# Design review: a 75-residue minibinder against the phosphoryl donor subunit DhaM

The target is DhaM, the phosphoryl donor subunit of dihydroxyacetone kinase, from Bacillota; the sequence shown may be one domain of it.

Target sequence: MVGIVVVSHSFDLAKDIKKLCKEIASNAHIAAAGGTEDGRFGTDVKRIIDAINEVYSEDGVIIIFDMGSAYNSAEMAVDCIDECKKDKIEIIDTAFVEGSLTAAVEAGIGKNIDEIKRILNTMCLNKMP

Starting binder, the first template: GEEEESEEERRRRRQRFLEDLYEAAENLTEEEQEELLESVEEDAIENGFSPFQAHLLRDVFAQRIRALRRQARQQ

Modelled complex:
Amino acid sequence: MVGIVVVSHSFDLAKDIKKLCKEIASNAHIAAAGGTEDGRFGTDVKRIIDAINEVYSEDGVIIIFDMGSAYNSAEMAVDCIDECKKDKIEIIDTAFVEGSLTAAVEAGIGKNIDEIKRILNTMCLNKMP
Amino acid sequence: GEEEESEEERRRRRQRFLEDLYEAAENLTEEEQEELLESVEEDAIENGFSPFQAHLLRDVFAQRIRALRRQARQQ
Repeated sequence: MVGIVVVSHSFDLAKDIKKLCKEIASNAHIAAAGGTEDGRFGTDVKRIIDAINEVYSEDGVIIIFDMGSAYNSAEMAVDCIDECKKDKIEIIDTAFVEGSLTAAVEAGIGKNIDEIKRILNTMCLNKMP
Repeated sequence: GEEEESEEERRRRRQRFLEDLYEAAENLTEEEQEELLESVEEDAIENGFSPFQAHLLRDVFAQRIRALRRQARQQ
């Protein structure tokens, strides 16, 4: 099952997006990586790494992010992941709320990473710096 | 009488509904997509989703349908 990582500058927002996703996609493998360790706004590369490892499988991982610098943190986290896993991890430019819900449902029903990517790309917002 | 459904049976019924819904959507005409969208919330409730969950699923499914139309029009 494709794993989903939700990255946000807000701890509470990432947590609530995961909670909202689980309302309709209870089988989904989804992890939230938001905010800093001390509960402030920002991103934390280690928290993203931990989230990736929590949901990683041979089916891969999709990372969805809220805004610009969260992409940079996600990219840094992927750079720290074992080389053999990196090509199965995708950071996708898509609508944060709508894309996370879509990814969770599609992954939960067994869609592969390329199928999910195709749908998420229809909601691209050009958020990559 | 109807027998009481276990929590696990209800969870499996919701999962099967999701799988069937998304499979059905892959080959629908625009008219068929609108008909399916009109019924999805009620059908989800009948298949073990709460009213809120069914409403949220309907919104997410509407996004899926829009994505399919966008892809079809690019050809």

Every structure and every statement about binding below comes from computation, not from a measurement.

## Q53I

The first edit replaces Q53, a polar residue in the binder's helix 3. In the starting design its side chain hydrogen-bonds to target E23, to both the backbone and the side chain, and also rests against that residue. Isoleucine is nonpolar and cannot make those hydrogen bonds.

Once the Q53I mutant is considered, binding to the target is expected to stay level with the template, which remains the starting design. I53 sits against target E23 and I24. Around it, binder V60 picks up target T102 and V105, while F52 loses L20 and L56 loses I24 and L101. The likely reading is that new nonpolar contact makes up for the lost hydrogen bonds.

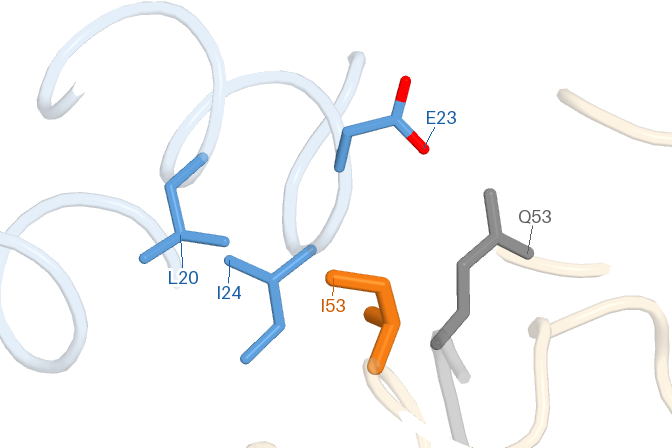
Close-up of Q53I, with the old side chain in gray, the new one in orange and target residues L20, E23 and I24 in blue. The close-ups each come from a single predicted structure, whose polar contacts are dashed; only those that persist from model to model count as bonds in the text.

## E26P

E26 lies late in the binder's helix 1, where its negative charge forms a salt bridge with target K111. Proline has no charge, and it is generally a poor fit inside a helix.

Entry: variant. Change: E26P. Predicted verdict: neutral for binding. The template does not change. P26 has no lasting contact with the target, and the salt bridge is gone. Binder R64 is also no longer modelled close to K111, a pairing of like charges, and Q71 loses its contact with target R118. The salt bridge probably contributes little here, or its loss is offset by the relief of that repulsion.

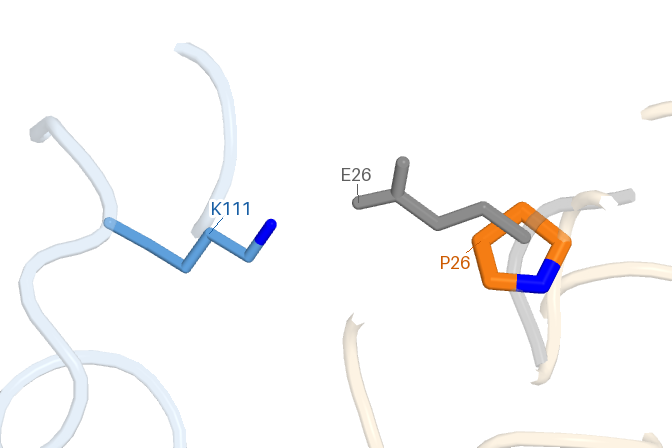
Close-up of E26P, with target residue K111.

## Q15L

Q15 is in the first half of helix 1. Its side chain hydrogen-bonds to target N27, which it also packs against, and to the backbone of target G108. Leucine is similar in size but has no polar group to offer.

If the binder is edited by Q15L, it is predicted to bind the target just as strongly, and the starting design stays the template. L15 gives up both hydrogen bonds and settles against target I109, while Q71 again loses R118. Swapping polar contacts for a nonpolar one appears to be an even trade at this position.

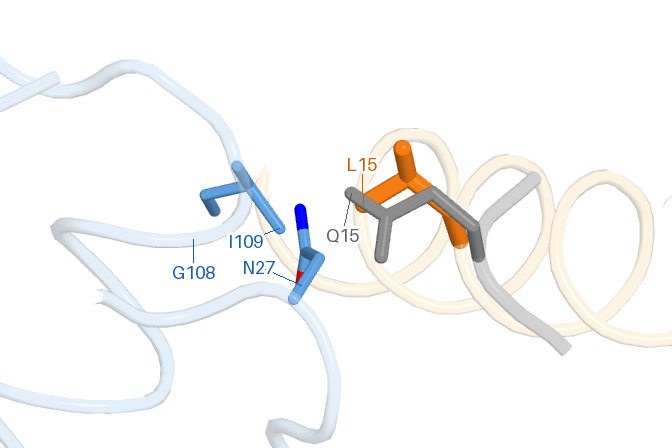
Close-up of Q15L, with target residues N27, G108 and I109.

## Q53W

This mutant returns to Q53, with its hydrogen bonds to target E23, and installs tryptophan, the largest of the standard side chains.

The binder with Q53W is predicted to underperform the template by a wide margin, so the edit is dropped. W53 does reach target L20, E23 and I24, more residues than glutamine touches. The cost shows in its neighbors: F52 and L56 both lose L20, and R64 loses its packing on E106. Because Q53I also gives up the hydrogen bonds and holds level, the likelier problem is the bulk of tryptophan, which seems to displace side chains that were already well placed.

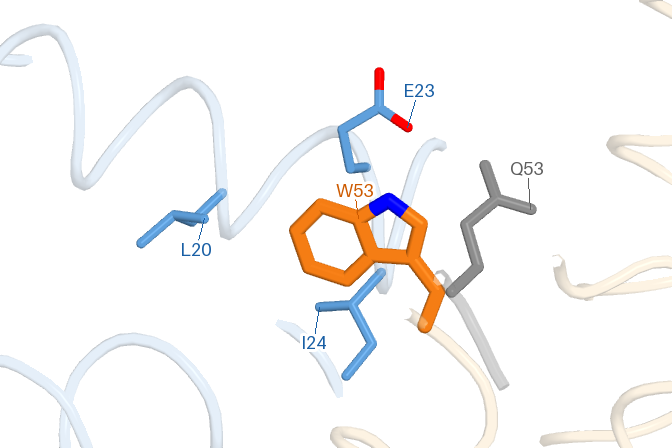
Close-up of Q53W, with target residues L20, E23 and I24.

## L18F

L18 is a nonpolar residue in helix 1 that makes only light contact with target I24 and I109. Phenylalanine keeps the nonpolar character but adds a bulkier aromatic ring.

Once the L18F mutant is considered, binding is expected to decrease greatly relative to the template, which stays as it was. The model does not place F18 reliably, so there are no new contacts to interpret. Lack of room for the ring is a reasonable suspicion, but this model cannot show it.

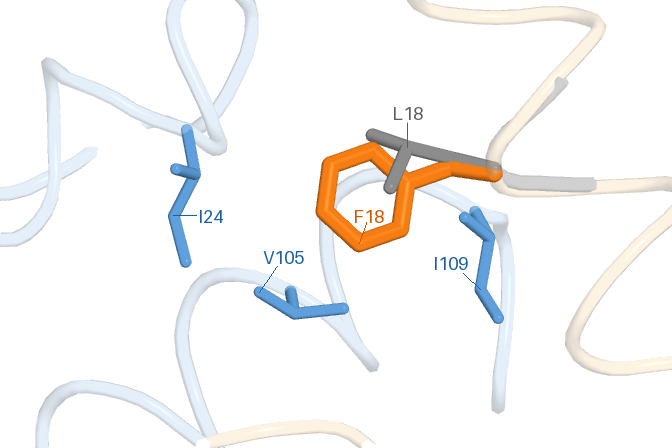
Close-up of L18F, with target residues I24, V105 and I109.

## L18V

The same leucine, with its light touch on target I24 and I109, is now replaced by valine, which is also nonpolar but slightly smaller.

Entry: variant. Change: L18V. Predicted verdict: neutral for binding. The starting design is still the template. V18 packs on target I109, and nearby Q15 loses its hydrogen bond to target N27. A small nonpolar side chain seems to be enough at position 18, with little to gain or lose from trimming it.

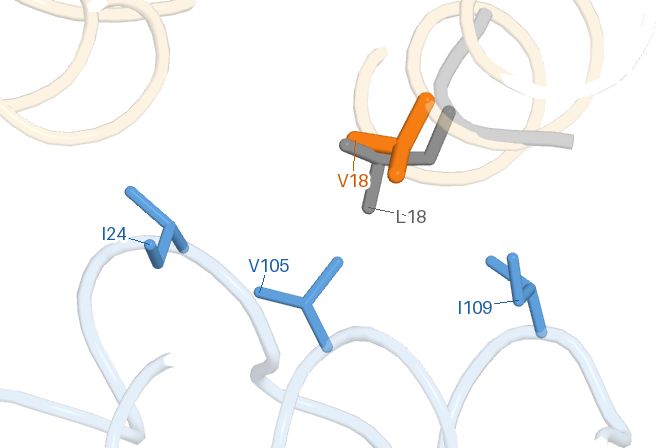
Close-up of L18V, with target residues I24, V105 and I109.

## Q71L

Q71 sits near the end of helix 3, where it packs on target R118. Leucine removes the polar group and leaves a purely nonpolar side chain of similar size.

If the binder is edited by Q71L, it is predicted to bind the target more strongly. The edit is carried forward, and the template is now the starting design plus Q71L. L71 keeps its contact with R118 and adds target T122. A plausible reason is that leucine gains from nonpolar contact without having to strip water from a polar group that had no hydrogen bond to the target.

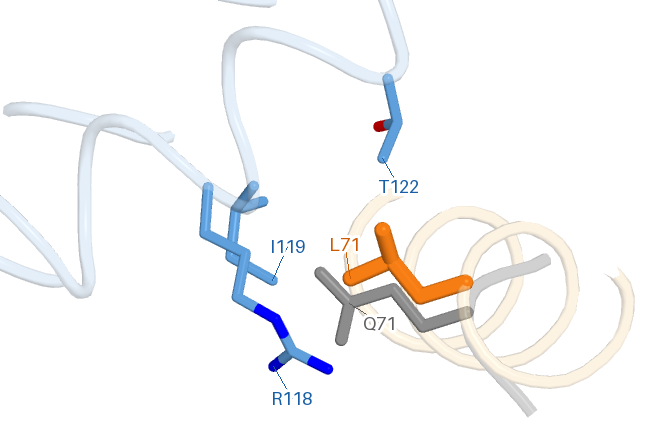
Close-up of Q71L, with target residues R118, I119 and T122.

## E19K

E19, in helix 1, packs on target I109. Changing it to lysine reverses the charge while keeping a long, flexible side chain.

The binder with E19K is predicted to match the template, so Q71L alone is carried on. K19 packs on the same isoleucine, and no other contact changes. Since neither side chain has a charged partner on the target, the contact probably depends on the nonpolar part of the chain, which both residues have.

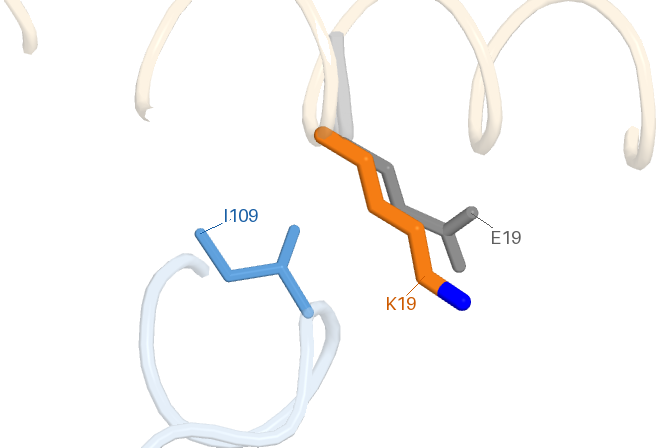
Close-up of E19K, with target residue I109.

## A67S

A67 is a small residue in helix 3 that packs on target I119 and T122. Serine is barely larger but brings a hydroxyl group.

Once the A67S mutant is considered, binding is expected to stay level with the template, and the edit is not kept. S67 still packs on I119 and T122 and now hydrogen-bonds to T122 as well. The extra bond brings no predicted gain, perhaps because the serine hydroxyl must give up water to form it.

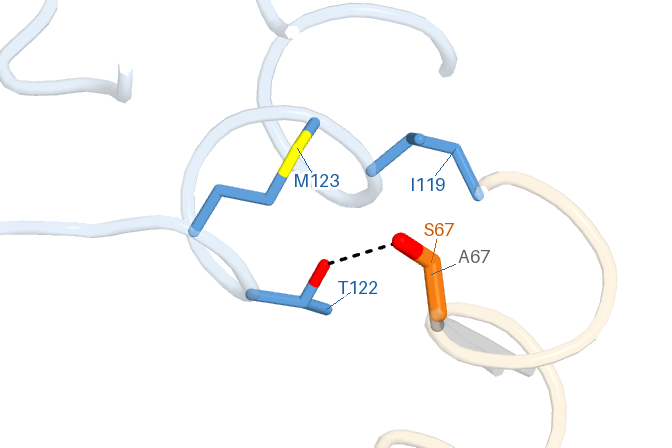
Close-up of A67S, with target residues I119, T122 and M123.

## R11K

R11 lies toward the start of helix 1, at the edge of the interface, and only grazes target S26 and N27. Lysine preserves the positive charge with a different end group.

Entry: variant. Change: R11K. Predicted verdict: neutral for binding. The template still carries only Q71L. K11 makes a faint contact with S26 and none with N27. With so little contact before or after, the exact side chain has little to act on.

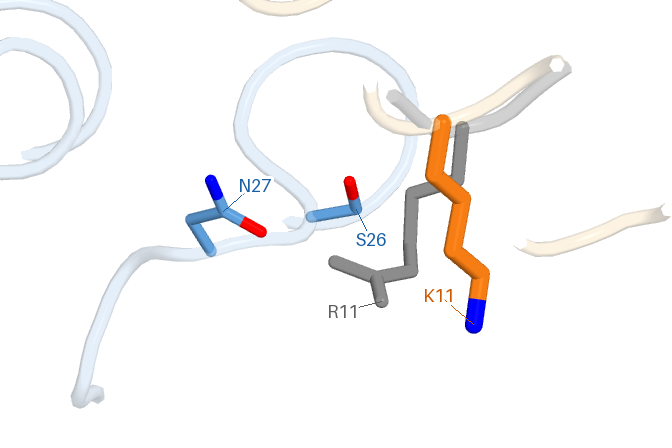
Close-up of R11K, with target residues S26 and N27.

## R11H

The same arginine, grazing target S26 and N27, is next replaced by histidine, which is shorter, aromatic and mostly uncharged at neutral pH.

If the binder is edited by R11H, it is predicted to bind the target just as strongly, and the template does not move. H11, like lysine, touches only S26, and only lightly. Two quite different replacements give the same result, which suggests that neither the length nor the full charge of arginine matters much here.

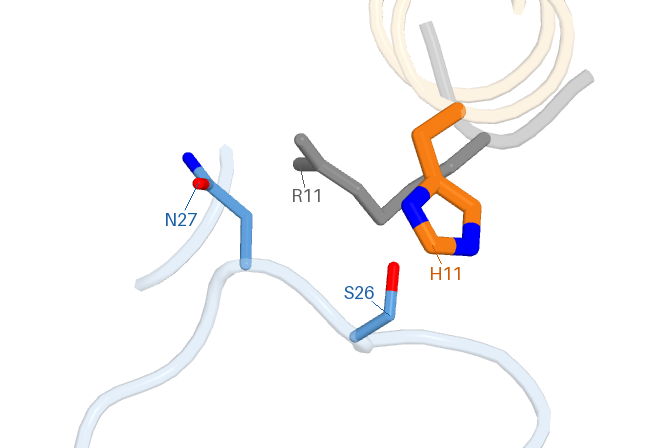
Close-up of R11H, with target residues S26 and N27.

## F49I

F49 sits in the loop before helix 3 and packs on target I24. Isoleucine is nonpolar too, but smaller and without the aromatic ring.

The binder with F49I is predicted to underperform the template heavily, and the edit is discarded. I49 makes no steady contact with the target. The damage spreads along helix 3, where F52 loses L20 and L56 loses L101. The ring of phenylalanine probably supplies reach and surface that isoleucine cannot match.

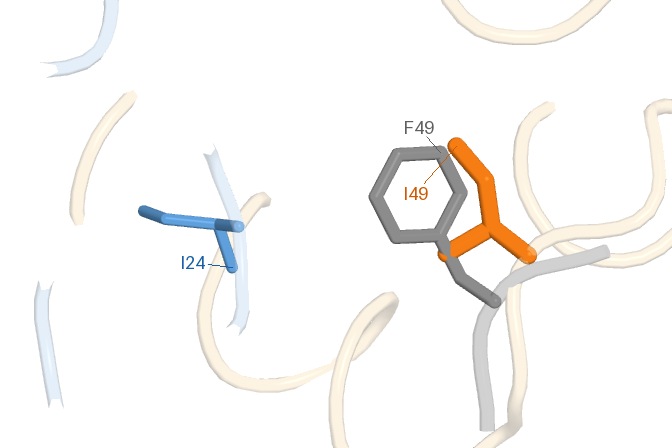
Close-up of F49I, with target residue I24.

## R64K

R64, in the middle of helix 3, packs on target E106 and I119 and forms a salt bridge with E106. It also lies close to target K111, which carries the same positive charge. Lysine keeps the charge on a slimmer side chain.

Once the R64K mutant is considered, binding is expected to increase relative to the template. The edit is carried forward, so the template now holds Q71L + R64K. K64 retains the packing on E106 and I119 and the salt bridge, but is no longer modelled close to K111. Less repulsion between like charges is the likely reason, though E26P also removes that close approach without a gain, while losing a salt bridge of its own.

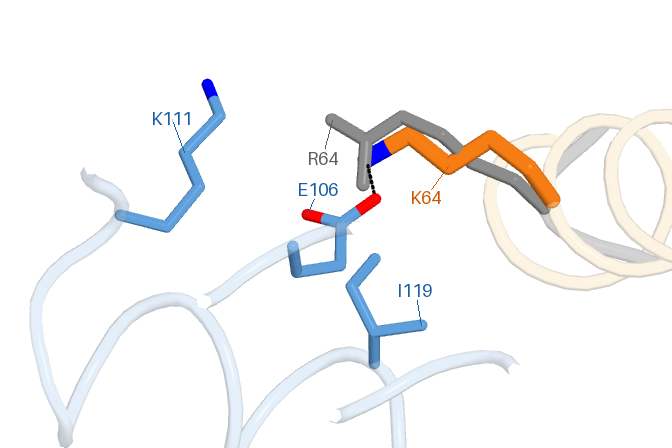
Close-up of R64K, with target residues E106, K111 and I119.

## L18F on the Q71L + R64K template

Phenylalanine is tried again at position 18, this time on the new template. L18 still touches target I24 and I109 only lightly.

Entry: variant. Change: L18F. Predicted verdict: strongly destabilizing for binding. The template keeps its leucine. This time the ring is placed clearly, packing on target I24, V105 and I109. In exchange, binder F49 and L57 both lose their contact with I24. The larger side chain seems to take space that those two residues were using, so its own added contacts do not pay.

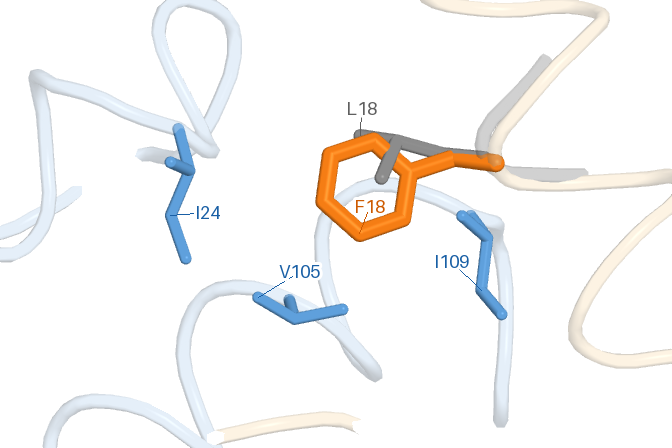
Close-up of L18F on the newer template, with target residues I24, V105 and I109.

## Q15N

In the current template, Q15 hydrogen-bonds to target N27 and to the backbone of target G108. Asparagine carries the same amide group on a shorter side chain.

If the binder is edited by Q15N, it is predicted to bind the target just as strongly, so the template stays at Q71L + R64K. N15 keeps the hydrogen bond to N27 and packs on it, but loses the one to G108, probably because it is shorter. Binder L18 gains packing on I109. As with Q15L, losing the G108 bond carries no visible penalty.

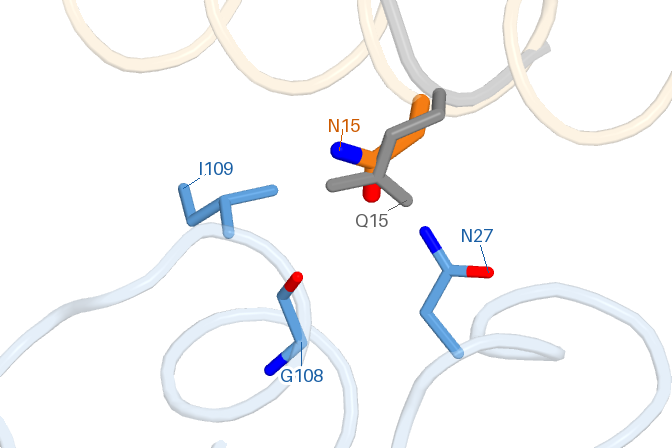
Close-up of Q15N, with target residues N27, G108 and I109.

## A67S on the Q71L + R64K template

Serine also gets a second trial at position 67, where the template's alanine packs on target I119 and T122.

The binder with A67S is predicted to match the template, and alanine is retained. S67 hydrogen-bonds to T122 and packs on it, but its contact with I119 is gone, and F52 loses target E23. The hydroxyl is tolerated on both templates and improves neither, so one more hydrogen bond seems to be worth little here.

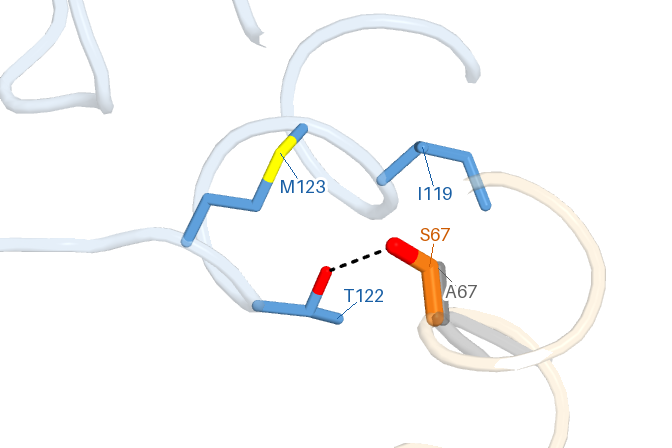
Close-up of A67S on the newer template, with target residues I119, T122 and M123.

## N27R

The binder's own N27, not to be confused with target N27, is at the end of helix 1 and has no steady contact with the target. Arginine is much longer and positively charged.

Once the N27R mutant is considered, binding is expected to stay level with the template, which is unchanged. R27 finds no steady contact either. The only recorded difference is that F52 loses target E23. A side chain that does not meet the target has little means of changing the interface directly.

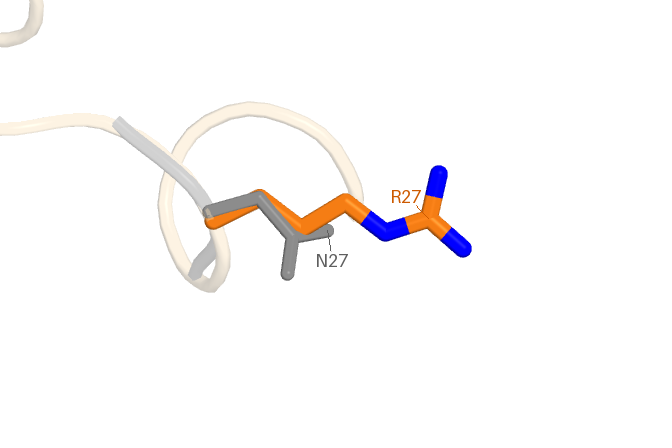
Close-up of N27R, where no target residue is close enough to be drawn.

## Q53S

Position 53 comes up once more. Q53 still hydrogen-bonds to the side chain and backbone of target E23 and packs on it. Serine is polar but much smaller.

Entry: variant. Change: Q53S. Predicted verdict: neutral for binding. The template stays as it was. S53 keeps both hydrogen bonds but loses the packing on E23, and L57 loses I24. Together with Q53I, this suggests that position 53 accepts either a small polar or a medium nonpolar side chain.

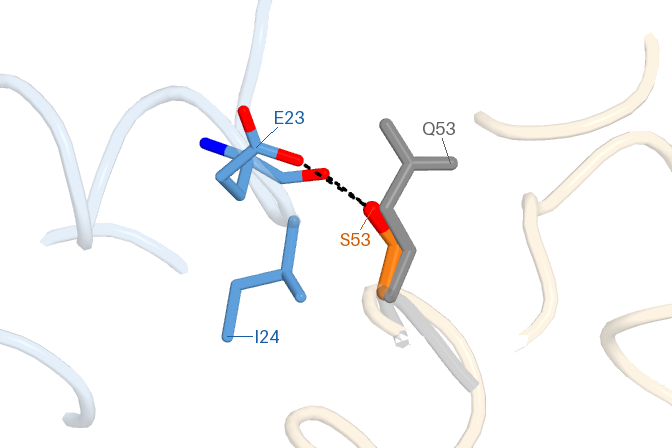
Close-up of Q53S, with target residues E23 and I24.

## A67Q

A67 again starts from its packing on target I119 and T122. Glutamine is polar like serine, but considerably longer.

If the binder is edited by A67Q, it is predicted to bind the target less strongly, and the edit is not kept. Q67 hydrogen-bonds to T122 and packs on T122 and M123, but it leaves I119, and binder K64 loses I119 too. Serine is tolerated at this position, so the size of glutamine is a likelier problem than its polarity.

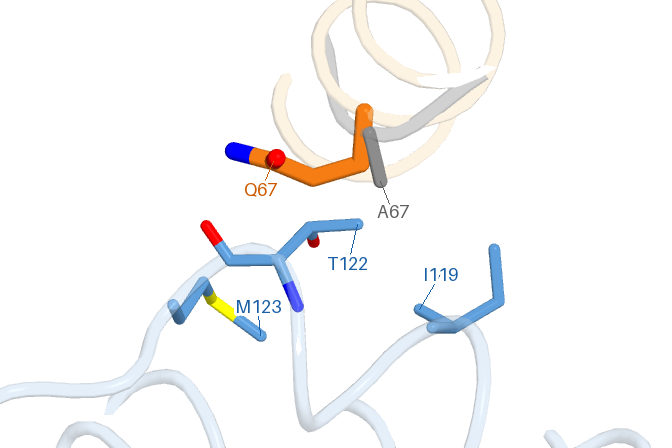
Close-up of A67Q, with target residues I119, T122 and M123.

## The resulting design

The best design is the starting binder with Q71L + R64K, and it is predicted to bind better than the start.

Final binder sequence: GEEEESEEERRRRRQRFLEDLYEAAENLTEEEQEELLESVEEDAIENGFSPFQAHLLRDVFAQKIRALRRLARQQ

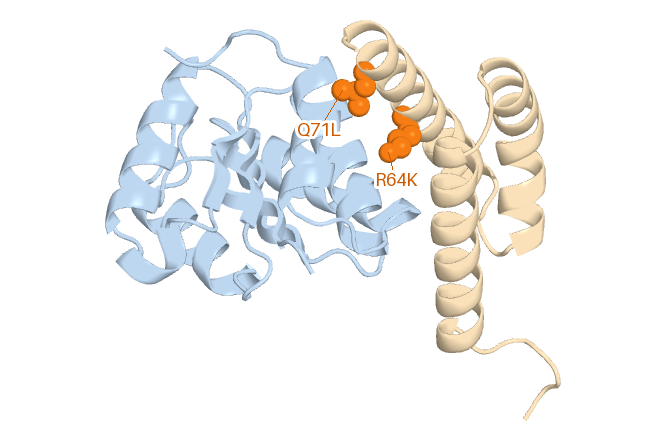
The whole final complex, with the target in pale blue, the binder in pale orange and the side chains that differ from the start as orange spheres.

## What this target wants from a binder

The predictions favor a nonpolar core built around target L20, I24 and L101. In the final model, binder F49, F52, L56, L57 and V60 cover these residues. Of the five, only F49 is tested, and shrinking it to isoleucine is predicted to be very costly, so an aromatic side chain is the safer choice there. The others are best kept nonpolar on the strength of their contacts alone.

Space next to this core is limited. Position 18 does well with leucine or valine, but phenylalanine is predicted to do great harm on both templates. Position 53 accepts glutamine, isoleucine or serine, but not tryptophan. Position 67 wants to stay small: alanine and serine are level, and glutamine is worse. In the modelled cases, the oversized side chain makes contacts of its own while its neighbors lose theirs, so new contacts are a poor guide unless the old ones are checked as well.

Charge matters where target E106 and K111 lie close together. A lysine at position 64 can pair with E106 while staying clear of K111, and it is predicted to be better than arginine, although this was seen only with L71 already present. At position 71, near target R118 and T122, leucine is predicted to be better than glutamine.

Hydrogen bonds at the rim earn less than their number suggests. Those made by Q15 and Q53 can be lost in part or in full at no predicted cost, provided the replacement fits, and the one added by A67S brings no gain. Positions 11, 19, 26 and 27 tolerate every edit tried, which leaves them free for other needs, such as solubility. What the predictions advise against is bulk beside the core, a smaller residue in place of F49, and positive charge pressed against K111.